# Sequence variants of a minibinder against Duganella YfbM

The target is the YfbM protein from Duganella.

Target sequence: MGMRASFIAVDSEQIDRFMADPDALGDFVYGEDQAPPQHAMDVDKAWHAIHFVLNGSAEPGADDAAPVIFGGEPVGEEMDYGPVRVLQPAEVRALSATLAGIGAEDIRARFSSDRLAAADIYPGVWTEPEEDLDYVLHNYREMAQFYADAAQRGDGLLLYIA

Starting binder sequence: RRRRSHFSLGDLFEYLISNFEEWVAETYGPDVELDEDSEEYEEAMREFLKELAGDPGEVEWFLNQFKKYREARRQQ

All structures and mutation effects described here are inferred from computational predictions, and none is measured.

## Round 1: W to H at position 61

In the binder's third helix, W61 rests against target M3, I121, Y122 and P123 and hydrogen bonds to the backbone of D120. Histidine is expected to hurt, so the starting design remains the parent, the best design so far. The variant cannot be placed reliably, but the smaller, more polar ring probably covers this patch less well.

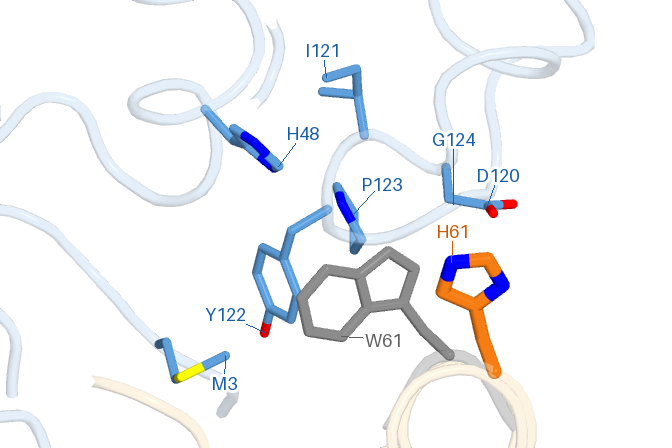
W to H at position 61, with the old side chain gray, the new one orange, and target residues, including M3, D120 and Y122, blue. These views use one predicted model apiece and draw its polar contacts as dashes; some don't hold up in repeat predictions, and the text doesn't count them.

## Round 2: S to T at position 5

S5, in the binder's opening loop, only grazes target F70 and G71. Threonine is computed to be neutral and is not kept. It makes no lasting contact with the target, so its extra methyl group presumably has nothing to cover.

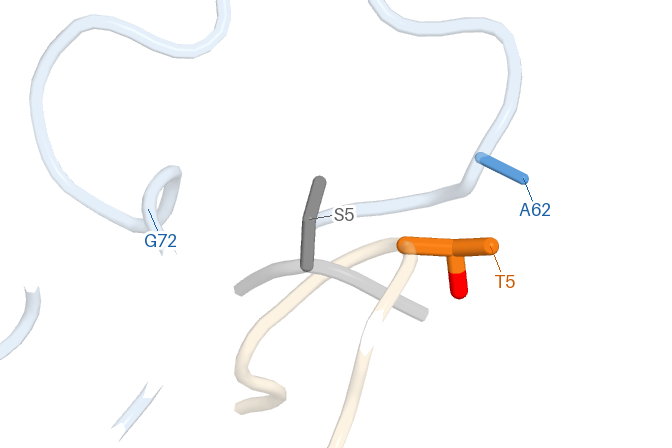
S to T at position 5, with target A62 and G72.

## Round 3: Q to N at position 65

Binder Q65, in helix 3, lies just within reach of target D120. Shortening it to asparagine has little predicted effect, and the parent stands. N65 hydrogen bonds to D120 and several contacts shift elsewhere, apparently without net benefit.

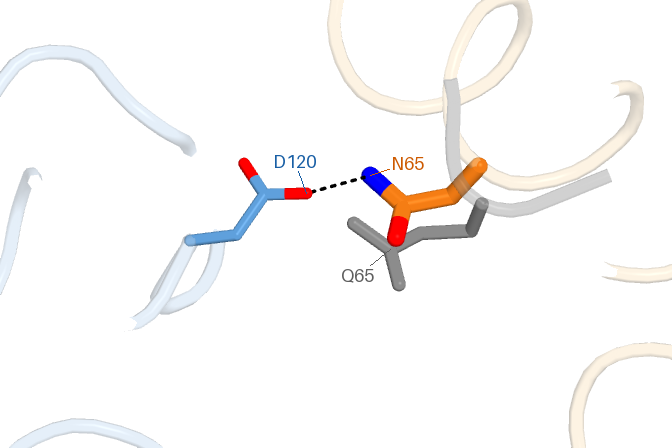
Q to N at position 65, with target D120.

## Round 4: E to Q at position 58

Binder E58, also in helix 3, lies against target K45, Y122 and P123, forming a salt bridge with K45 and a hydrogen bond to Y122. Glutamine is expected to reduce affinity and is dropped. Its placement is uncertain, but because glutamine nearly matches glutamate in shape, the lost negative charge is the likely cause.

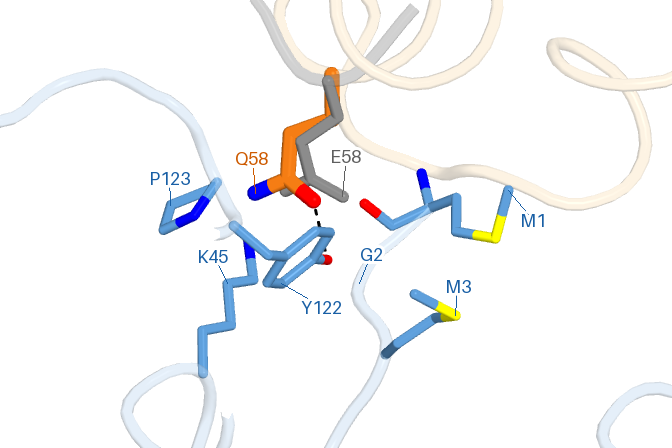
E to Q at position 58, with target K45, Y122 and P123.

## Round 5: S to Q at position 5

A longer amide replaces binder S5, the loop residue that skims target F70 and G71. Predicted affinity is about the same, and serine stays. Q5 only brushes target G72, E73 and P74, suggesting that this position contributes little.

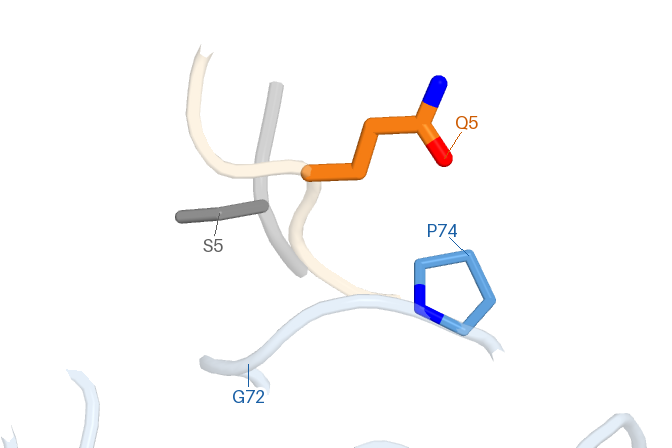
S to Q at position 5, with target G72 and P74.

## Round 6: L to A at position 52

L52, in binder helix 2, leans on target Y81. Trimming it to alanine is computed to make little difference, so the parent is retained. A52 loses that contact and scarcely reaches target M1, which suggests that the leucine's packing is dispensable in this parent.

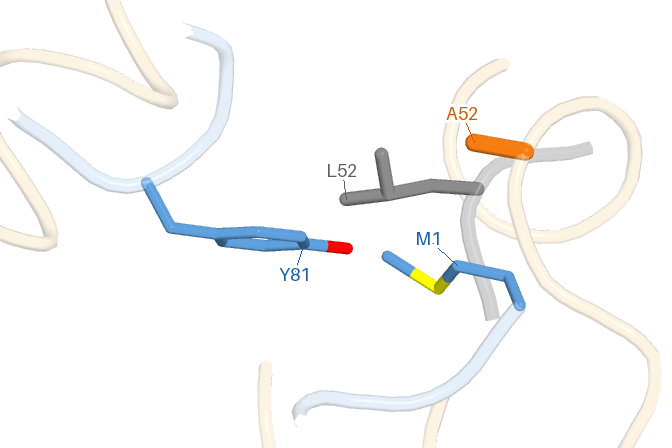
L to A at position 52, with target M1 and Y81.

## Round 7: A to L at position 53

The neighboring binder residue, A53, makes only glancing contact with target M1 and G2. Leucine is expected to enhance affinity, and this variant becomes the parent. L53 packs against target G2 and Y81 and forms a backbone-to-backbone hydrogen bond with G2. The larger nonpolar side chain probably fills space that alanine leaves open.

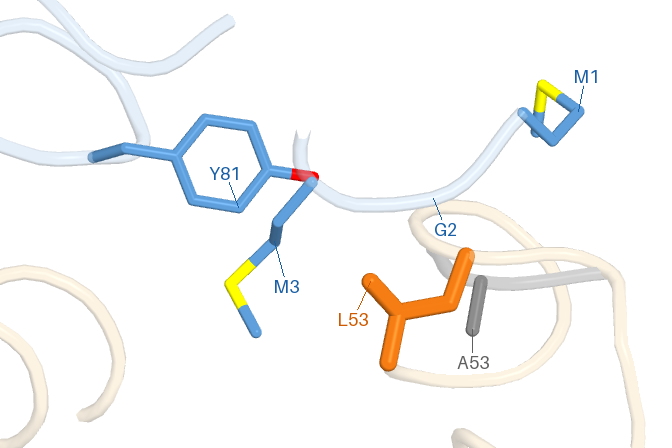
A to L at position 53, with target M1, G2, M3 and Y81.

## Round 8: L to V at position 16

In binder helix 1, L16 sits against target Y81. The predicted effect of valine is strongly positive, and it is carried forward. V16 still touches Y81, so the local contact does not explain the gain. Elsewhere, binder L9 reaches target W47, while binder L12 and W61 lose target Y81 and I121, respectively. The shorter side chain may let the helix settle differently.

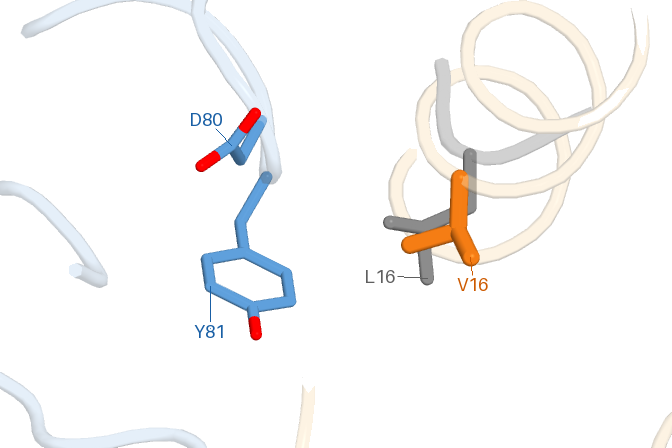
L to V at position 16, with target D80 and Y81.

## Round 9: E to F at position 58

An aromatic ring replaces the carboxylate through which binder E58 engages target K45 and Y122. The mutation is computed to be highly unfavorable and is discarded. No reliable bound arrangement emerges. Phenylalanine can supply neither the salt bridge nor the hydrogen bond, and its bulk may add to the cost.

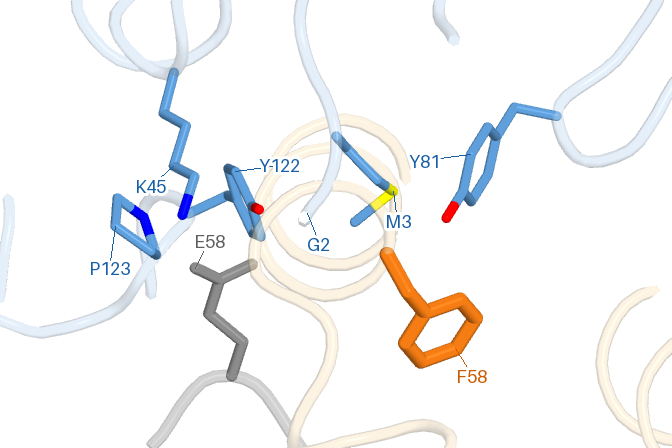
E to F at position 58, laid onto the parent's pose, with target K45, Y122 and P123.

## Round 10: L to E at position 52

In the current parent, binder L52 contacts target D80 as well as Y81. Glutamate is expected to hurt, and leucine remains. E52 brings a negative charge close to D80, and binder L9 loses target W47. Since alanine is tolerated in an earlier parent, repulsion is a likelier cause than the missing leucine.

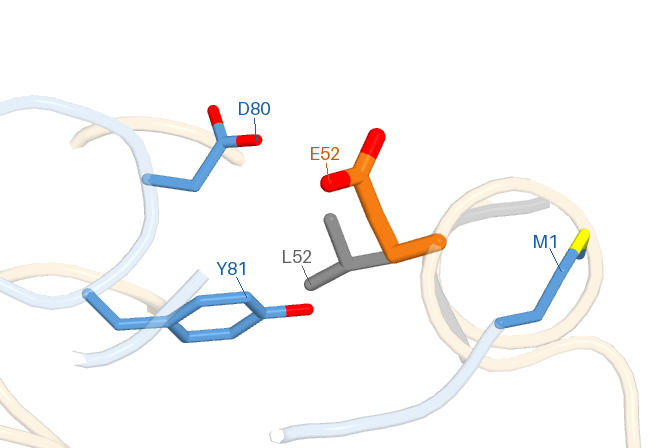
L to E at position 52, with target M1, D80 and Y81.

## Round 11: E to I at position 58

Binder E58, the polar partner of target K45 and Y122, gives way to a branched hydrocarbon. This is expected to reduce affinity sharply, and the parent is unchanged. I58 still lies against target K45, Y122 and P123, but the salt bridge and hydrogen bond are gone. Packing alone appears unable to stand in for the carboxylate.

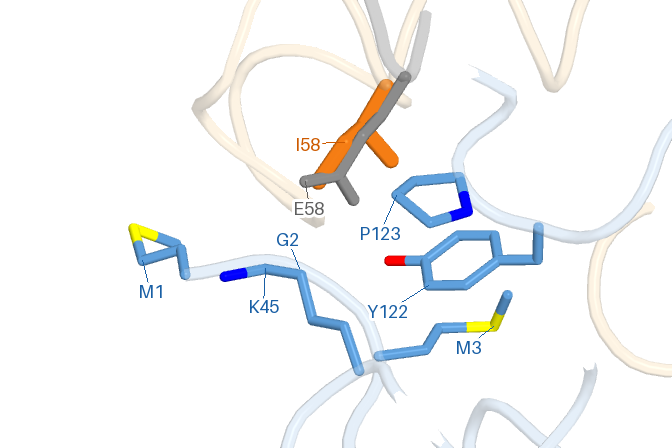
E to I at position 58, with target K45, Y122 and P123.

## Round 12: L to F at position 9

L9, in binder helix 1, nestles among target W47, H48, E59 and F70. Phenylalanine has a negative predicted effect and is not adopted. F9 gains target P60 and a backbone hydrogen bond to E59 but loses F70, while binder L12 and V16 lose target M3 and Y81, respectively. The larger ring may shift the helix, disturbing its fit despite the added contacts.

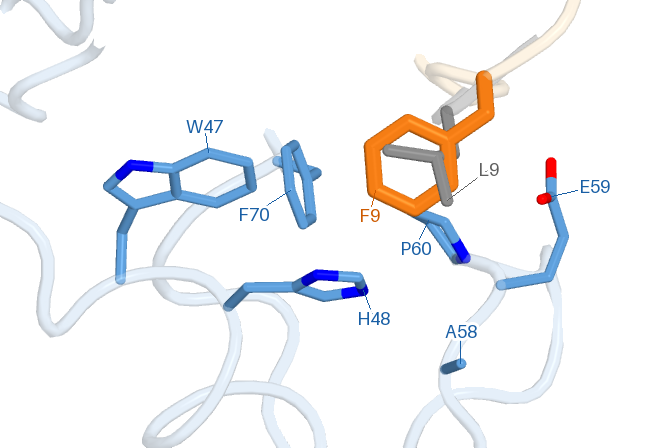
L to F at position 9, with target W47, H48, E59, P60 and F70.

## Round 13: N to R at position 64

N64, in binder helix 3, has no consistent partner on the target. Arginine is expected to help and joins the parent. R64 forms a salt bridge with target D120, which also gains packing from binder W61 and a hydrogen bond from binder Q65. Its length and positive charge probably let arginine engage an acid that asparagine misses.

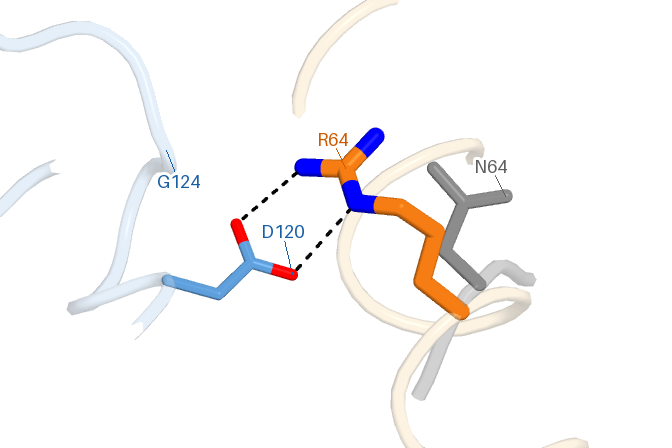
N to R at position 64, with target D120 and G124.

## Round 14: F to L at position 66

Binder F66, in the same helix, makes no persistent contact with the target. Leucine is computed to be favorable and is carried forward. L66 likewise stays off the target, although binder F62 now meets target M3. The cause may be repacking within the binder, which the contacts cannot establish.

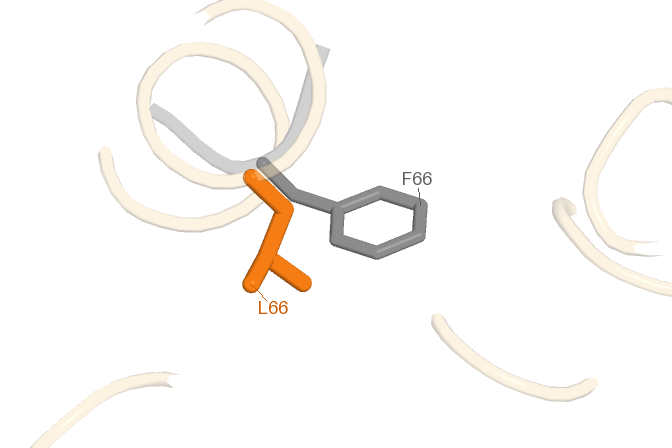
F to L at position 66, with no target residue near enough to show.

## Round 15: Q to F at position 65

Binder Q65 now hydrogen bonds to target D120. The predicted effect of phenylalanine is negative, so glutamine stays. F65 merely grazes target H48, and binder F62 loses target M3. The ring seems to offer little in exchange for a hydrogen bond that either glutamine or asparagine can make.

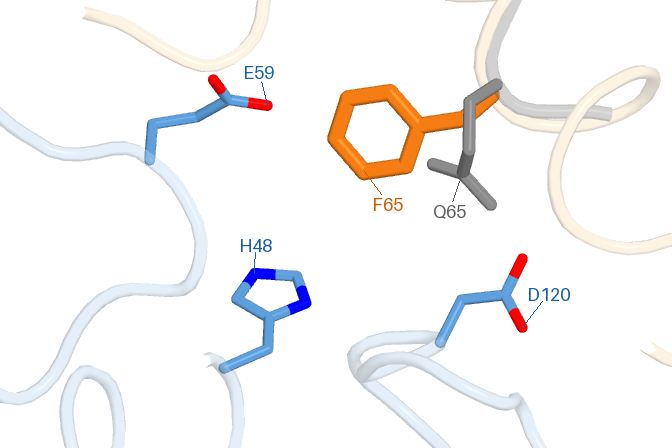
Q to F at position 65, with target H48, E59 and D120.

## Round 16: S to D at position 18

S18, in binder helix 1, does not steadily touch the target. Aspartate is expected neither to help nor to hurt, and it is not kept. D18 also lacks a partner, so its charge probably lies too far from the target to matter.

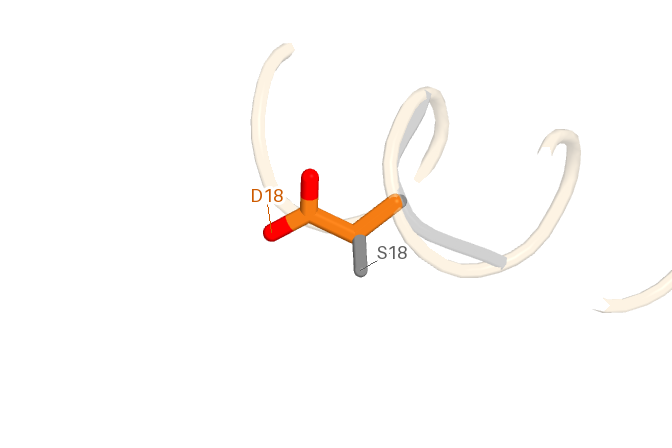
S to D at position 18, with no target residue near enough to show.

## The final design and what the predictions favor

The best design is the variant from round 14, which is expected to bind far better than the start. It combines L to V at position 16, A to L at position 53, N to R at position 64 and F to L at position 66.

Final binder sequence: RRRRSHFSLGDLFEYVISNFEEWVAETYGPDVELDEDSEEYEEAMREFLKELLGDPGEVEWFLRQLKKYREARRQQ

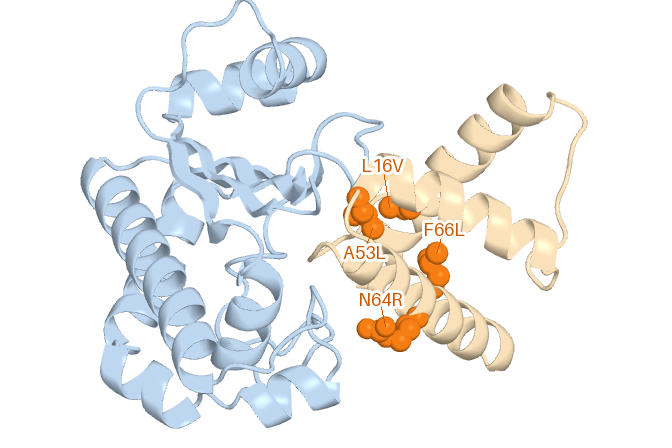
The final complex, with the target pale blue, the binder pale orange and the side chains that differ from the start as orange spheres.

In binder helix 3, the predictions favor glutamate at position 58, facing target K45 and Y122, and tryptophan at 61, covering target M3, Y122 and P123. Target D120 is best served by a long positive side chain at binder position 64 and a hydrogen-bonding amide at 65.

Elsewhere, the predictions favor nonpolar binder residues of suitable size: leucine at 9 against target W47 and F70, valine at 16 and leucine at 53 against target Y81, and leucine at 66 away from the interface. Several untested binder residues also support the modelled complex, including F7, whose backbone pairs with target F70, and L12 and Y15, which lie against target Y81.

The predictions disfavor removing the charge at binder position 58, shrinking the ring at 61, placing an acid at 52 beside target D80, and introducing phenylalanine at 9 or 65. Positions 5 and 18 appear indifferent to the mutations tried.